User: How can a small helical binder cover a greasy helix face while also satisfying the charged residues beside it? The target is catabolite control protein A from Microbacteriaceae.

Target sequence: MLESRPPSLAYVDGRAEAPDAADRRAGFRAALHESGGEAPAVREECGDFTRASGRAAVERLLAAGLPDAIVCANDQMALGVLDGLAEAGIDVPARVQVTGFDGIEAGRLARPRLTTVHQPMHELGRIAVSTLVERLADPSRPARSLILPVEVLLRESTL

Starting 94-residue minibinder: SKLEREVEIAKELGKQIKSYVLQLIDIYFKGFETKAAQAKMESLVAKANSSISELRKIAATNKNLDEKYLNSILDAITYYLTYIKDEVDFKKAQ

Backbone model:
């Protein structure tokens, strides 16, 4: 029972140039590193944060072989992954687990309901526009990094 | 000079973007069940994206602005705007 193969994962990334994608990719890689011993086999798929790109990623994963879990950089892509898996008749979470990031309402109402991380999006928006105005007014202002609290929402798309 | 005028335009664009985003947040928490509220949010998203596009153009050629850092901030705002657009689209589909 404990002699099974290491789990295999697919990571569905956002746009490579986007700062949120880089942060989430770095966090994903750090979590893999912290898991210790046997790193899972990880396949990286390129998306663009849209539901459609998540669905397209499933088509590629079906062709290459489904992983045990699909970790998406945001909820919209995760919903697209769920769409593609449902169309292919693939059970979630029994055959493939799916996770997202953001905590959007559509994920709470999805079937299965989406396991995700709640990000305080409106605080992020407020901070970003305040930072923009402050930086334009005073270019000597040092770059700032803020860490906002997040909350894991365990739902039905994972075991 | 041209560079100084463009920096002043960039400052005005930044204030506009902030105004649009703060209005979006306000409507979101007051509720956007009506078609009028949804249309207003779509308009604000479009206006914010237009101002962002203009600001990116200025930053790309104006050496008095830090293009890379400004674009990283604008990318975060764009991600938020996409989130809002998606929330409105979801509400409309119900």
């Amino acid at each position: 029972m404990l002699e099974s193969r290491p789990p295999s994962l697919a990571y569905v990334d956002g746009r490579a140039e986007a700062p949120d994608a880089a942060d989430r990719r770095a966090g994903f890689r750090a979590a893999l590193h912290e898991s210790g011993g046997e790193a899972p086999a990880v396949r990286e798929e390129c998306g663009d944060f849209t539901r459609a790109s998540g669905r397209a990623a499933v088509e590629r994963l079906l062709a290459a072989g489904l992983p045990d879990a699909i970790v998406c950089a945001n909820d919209q892509m995760a919903l697209g992954v769920l769409d593609g898996l449902a169309e292919a008749g693939i059970d979630v979470p029994a055959r493939v687990q799916v996770t997202g990031f953001d905590g959007i309402e559509a994920g709470r109402l999805a079937r299965p309901r989406l396991t995700t991380v709640h990000q305080p999006m409106h605080e992020l928006g407020r901070i970003a526009v305040s930072t923009l105005v402050e930086r334009l007014a005073d270019p000597s202002r040092p770059a700032r990094s803020l860490i906002l609290p997040v909350e894991v929402l365990l739902r039905e798309s994972t075991l | 000079s041209k560079l100084e005028r463009e920096v002043e335009i960039a400052k005005e664009l930044g204030k506009q973007i902030k105004s649009y985003v703060l209005q979006l947040i306000d409507i979101y928490f007051k509720g956007f069940e009506t078609k009028a509220a949804q249309a207003k949010m779509e308009s604000l998203v479009a206006k914010a994206n237009s101002s962002i596009s203009e600001l990116r153009k200025i930053a790309a050629t104006n050496k008095n602005l830090d293009e890379k850092y400004l674009n990283s901030i604008l990318d975060a705002i764009t991600y938020y705007l996409t989130y809002i657009k998606d929330e409105v689209d979801f509400k409309k589909a119900q």

Model: It needs nonpolar side chains to cover the greasy surface, and hydrogen-bond partners for the polar groups it shields from water. All structures and outcomes here are computed predictions, untested by experiment.

User: On binder helix 3, D75 touches target P19, and F90 lies against target E105, A106 and L109. Rate D75I with F90T for binding.

Model: Neutral, by prediction, so neither is kept. I75 reaches target E17 and A18 as well as P19, while T90 loses L109. A gain may offset a loss.

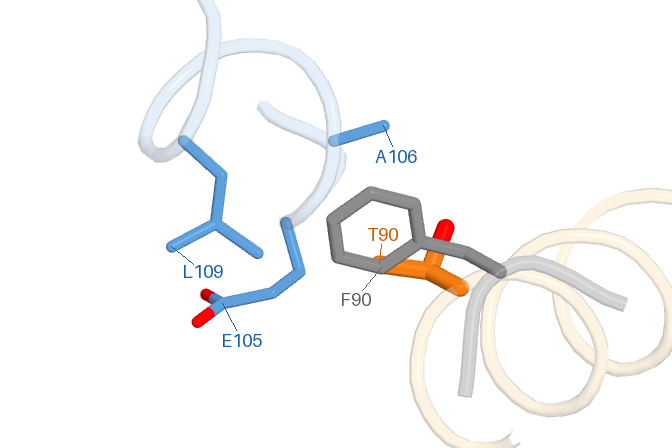
F90T beside target E105, A106 and L109, with the old side chain gray, the new one orange and target residues blue. These views use one predicted model apiece and draw its polar contacts as dashes; the discussion ignores those that don't recur across predictions.

User: I25, on binder helix 1, rests on target H122 and R126. Were the binder to carry I25N, how would it fare?

Model: Likely on par with the start, which stays. N25 hydrogen-bonds to target H122 but leaves R126, and binder Y80 loses its own bond to H122, so this looks like an even trade.

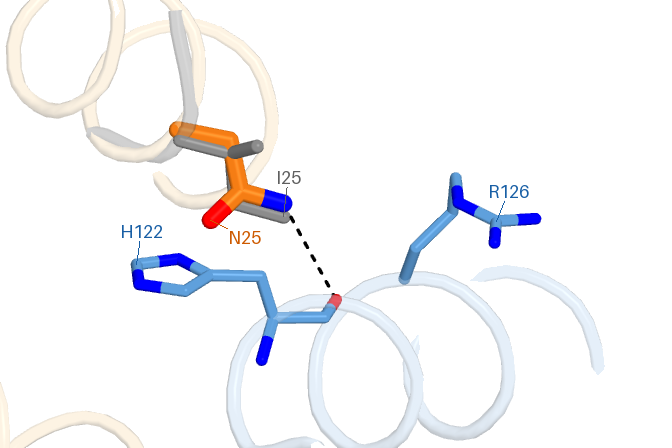
I25N beside target H122 and R126.

User: Binder L22 on helix 1 grazes target R126, and T82 on helix 3 has no lasting contact. In what direction, if any, would L22E with T82N move binding?

Model: It is predicted to stay put, and neither is kept. Neither new side chain settles on the target, which probably explains the indifference.

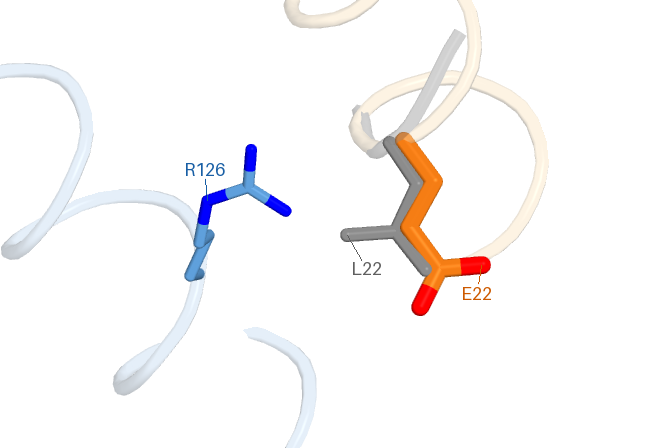
L22E near target R126.

User: A76, on binder helix 3, only brushes target A128. How do you rate A76H?

Model: Beneficial in the predictions, giving the best design so far. H76 lies against target P19 and hydrogen-bonds to D20. The imidazole appears to span a gap that alanine cannot, offering the carboxylate a partner.

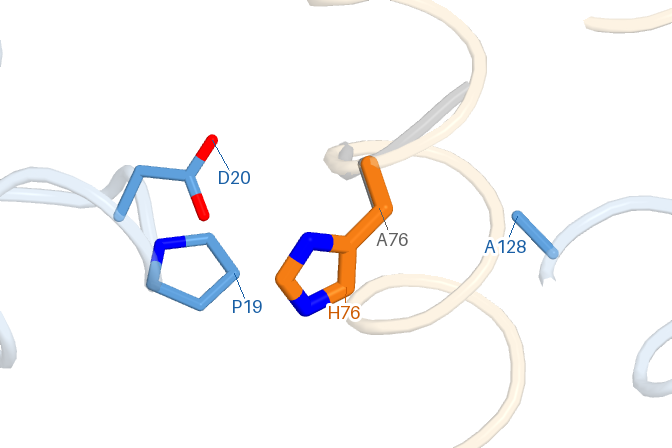
A76H with target P19, D20 and A128.

User: Binder loop residue L65 skims target L136. How would L65Y fare against the best design so far?

Model: Likely on par, so leucine stays. Y65 contacts target L136 and P139, but binder D66 loses its salt bridge to target R135, and hydrogen bonds to target Q76 and E105 disappear. Those losses may cancel the added packing.

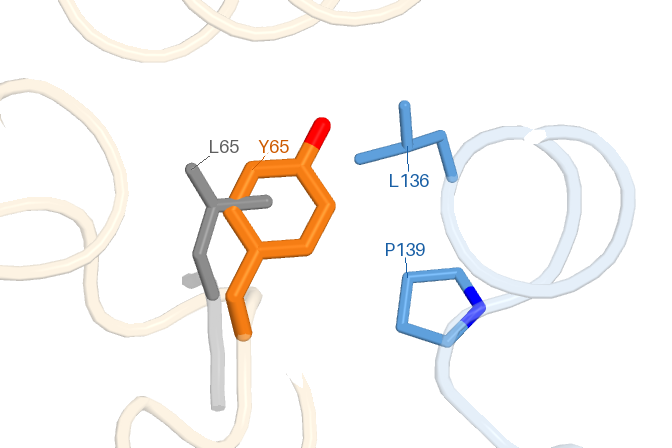
L65Y with target L136 and P139.

User: Binder K18 on helix 1 lies across target V129 and V133. On helix 3, Y69 touches target R135 and A143 and bonds to the R144 backbone, while E87 bonds to the target's E105 backbone. Which way would K18M, Y69D and E87M move binding?

Model: Downward, as modelled, so all are dropped. M18 keeps both valines, D69 trades the tyrosine's contacts for a salt bridge to R135, and M87 loses touch. Binder H76 also leaves target P19 and D20. The lost hydrogen bonds may be responsible, but no single edit can be blamed.

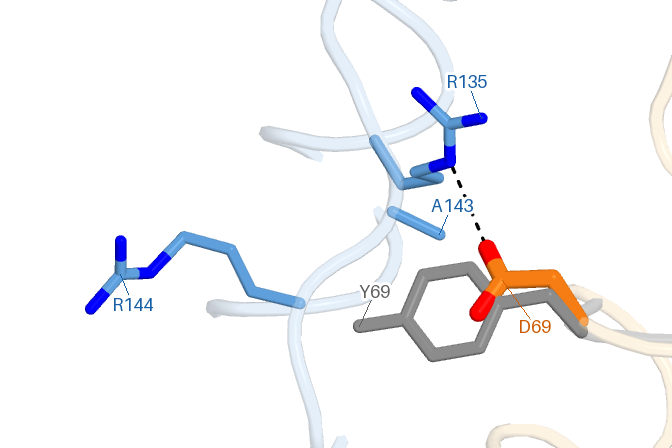
Y69D with target R135, A143 and R144, the old binder overlaid on the new pose.

User: Binder F90 still covers target E105, A106 and L109. Rate F90Y.

Model: Harmful, most likely, so phenylalanine stays. Y90 keeps A106 and L109 but loses E105, and binder I25 slips off target H122. The added hydroxyl may be awkward to accommodate, shifting the fit.

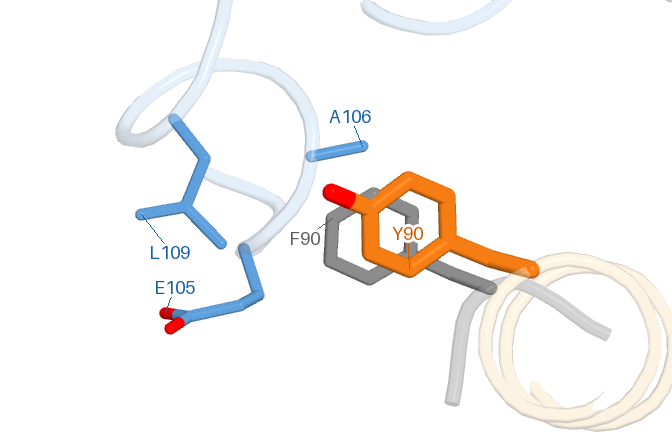
F90Y with target E105, A106 and L109.

User: On binder helix 1, A10 brushes target L136 and V21 touches target V129. Y79, on helix 3, hydrogen-bonds to target R24, N74 and D102 and leans on F49 and M121. How would a binder with A10F, V21L and Y79E fare?

Model: Likely far worse, and none is kept. F10 still only brushes L136, and L21 shifts to target G125. E79 forms a salt bridge with target R24 and bonds to Q119, but sits near the acids D20 and D102. Charge repulsion and the missing ring are plausible causes, though the two enlarged side chains may contribute.

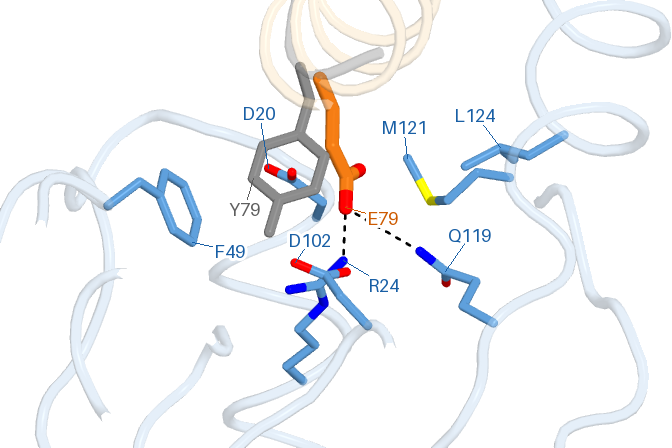
Y79E among target D20, R24, F49, D102, Q119 and M121.

User: Binder Q16 on helix 1 has no stable contact, L22 grazes target R126, and L70 on helix 3 touches target L136. Which way would Q16D, L22D and L70R move binding?

Model: Upward, by prediction, and all three carry forward. D16 stays clear of the target, D22 skims target R126 and V129, and R70 merely brushes target L132. Binder K18 gains target S130, but the contacts don't really explain the improvement.

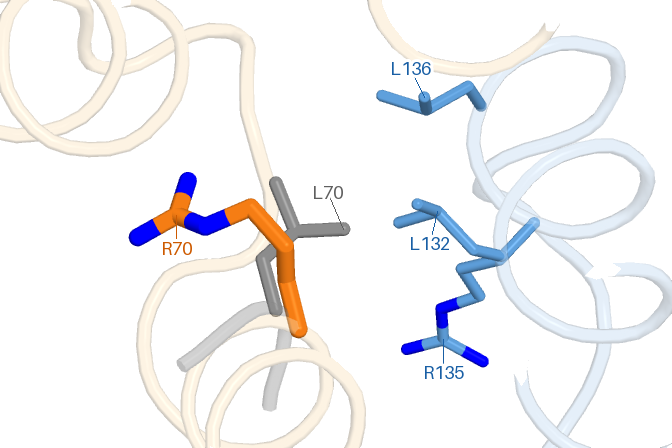
L70R near target L132, R135 and L136.

User: Binder D22 now skims target R126 and V129, H76 bonds to target D20, and F90 covers target E105, A106 and L109. Rate a step combining D22E, H76A and F90V.

Model: Very harmful, most likely, so it is discarded. E22 and V90 hold no steady contact, and A76 just grazes target L124 and A128. Helix 3 probably suffers from losing two separate holds, though this step can't apportion the damage.

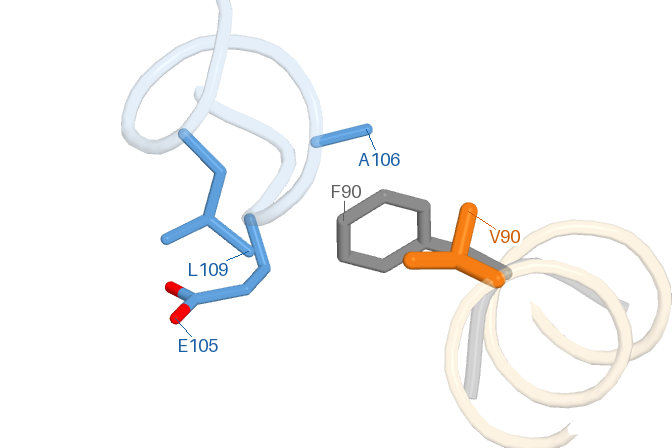
F90V near target E105, A106 and L109.

User: D86, on binder helix 3, sits against target Q76. How would the binder fare with D86L?

Model: Likely worse, so aspartate stays. L86 still touches Q76, but binder Y79 loses its hydrogen bond to target N74. A polar side chain may suit the neighbouring glutamine amide better than a greasy one.

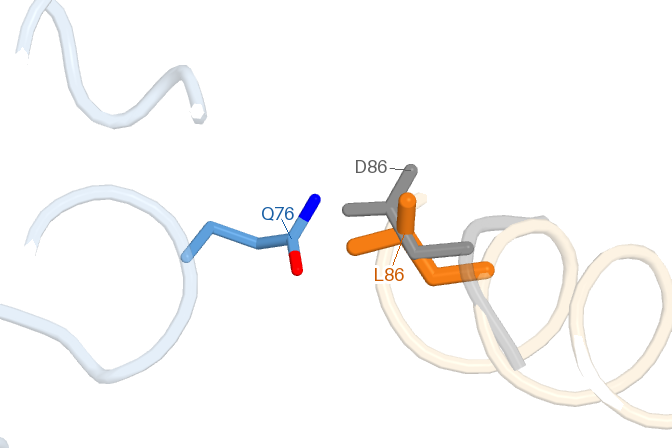
D86L beside target Q76.

User: Binder K18 spans target V129, S130 and V133, and I25 meets target H122 and R126. In what direction would K18F with I25L move binding?

Model: Sharply downward in the predictions, and both are dropped. F18 touches target R126 and V129, giving up S130 and V133, while L25 keeps only H122. A rigid ring may follow this helix face less well than lysine's flexible chain, but its effect isn't isolated.

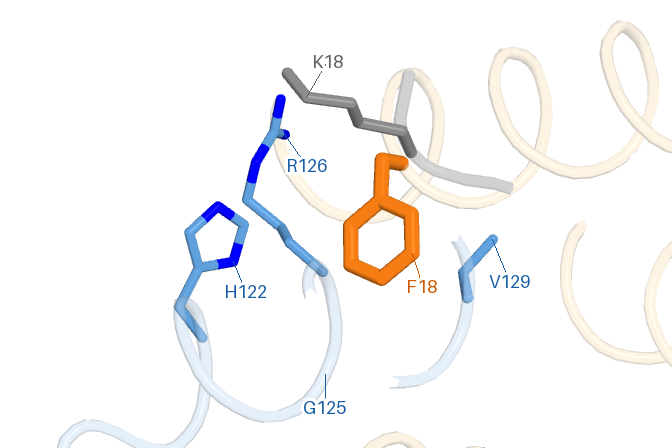
K18F with target H122, G125, R126 and V129, the old binder overlaid on the new pose.

User: Binder F29 on helix 1 touches target H122, and D75 touches target P19. Rate F29D with D75G.

Model: Beneficial, as computed, so both join the best design so far. D29 scarcely reaches H122, and G75 only skims target P19 and D20. Removing an acid near D20 might ease repulsion, yet D75I also removed it, with no net gain alongside F90T. The cause remains uncertain.

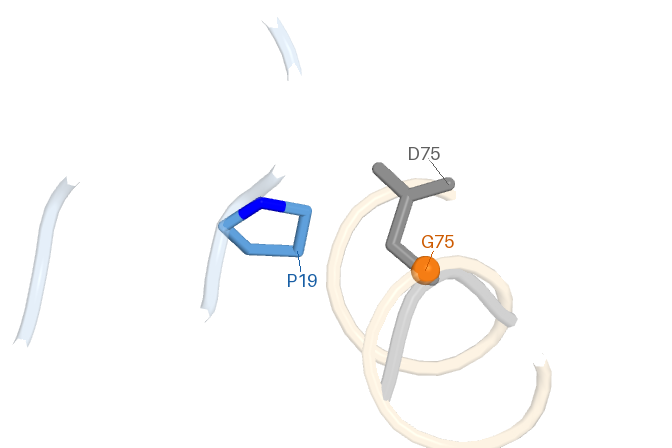
D75G beside target P19.

User: Binder H76 rests on target P19 and D20, hydrogen-bonding to the latter. Were the binder to carry H76A alone, how would it fare?

Model: Likely far worse, so histidine stays. A76 loses those contacts and only brushes target A128. This single edit supports the inference that the histidine's reach and hydrogen bond matter.

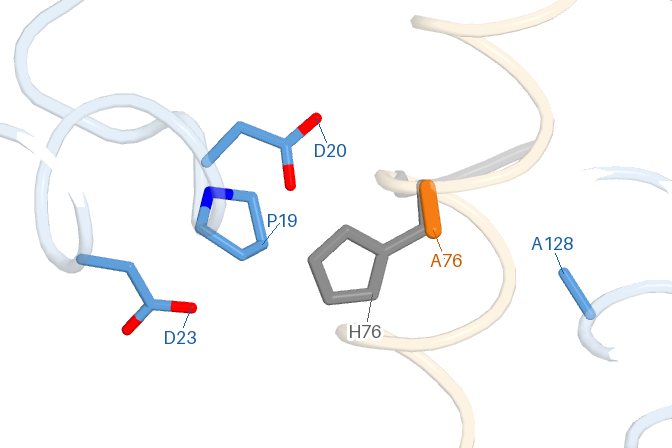
H76A with target P19, D20, D23 and A128.

User: Binder K11 on helix 1 touches target L136, I25 meets target H122 and R126, and E87 grazes target I104 and E105. Which way would K11Q, I25A and E87Q move binding?

Model: Downward, by prediction, and none is kept. Q11 keeps L136 and bonds to its backbone, Q87 settles on I104, and A25 loses R126. Reduced packing at binder position 25 could matter, but I25N lost R126 without penalty, so that contact alone is no explanation.

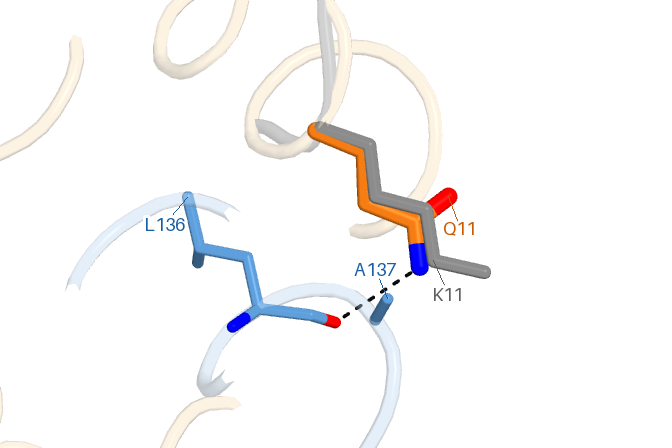
K11Q beside target L136 and A137.

User: Which design comes out best overall?

Model: The one carrying Q16D, L22D, F29D, L70R, D75G and A76H, which is predicted to be far better than the start and has a confidently modelled interface.

Final sequence: SKLEREVEIAKELGKDIKSYVDQLIDIYDKGFETKAAQAKMESLVAKANSSISELRKIAATNKNLDEKYRNSILGHITYYLTYIKDEVDFKKAQ

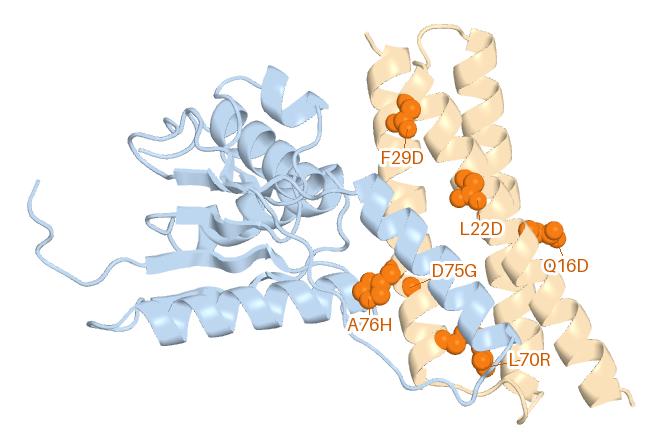
The final complex, with the target pale blue, the binder pale orange and side chains that differ from the start as orange spheres.

User: What does this target want from a binder?

Model: The predictions favor a nonpolar core with polar rings beside it. Binder I17, V21, L55, I73, L74 and I77 cover the target helix around V129 and L132, while binder Y28, Y80 and Y83 gather around target M121 and H122. Most of these are never edited, so their importance is inferred from contacts.

Single edits give the clearest preferences: histidine at binder position 76 for target P19 and D20, phenylalanine over tyrosine at 90, and aspartate over leucine at 86. Combined edits suggest, less firmly, keeping binder Y79 for target R24, N74 and D102, along with binder K18 and Y69. The predictions argue against shrinking H76 to alanine and, more tentatively, against an acid at binder position 79 or a bulky ring at 18.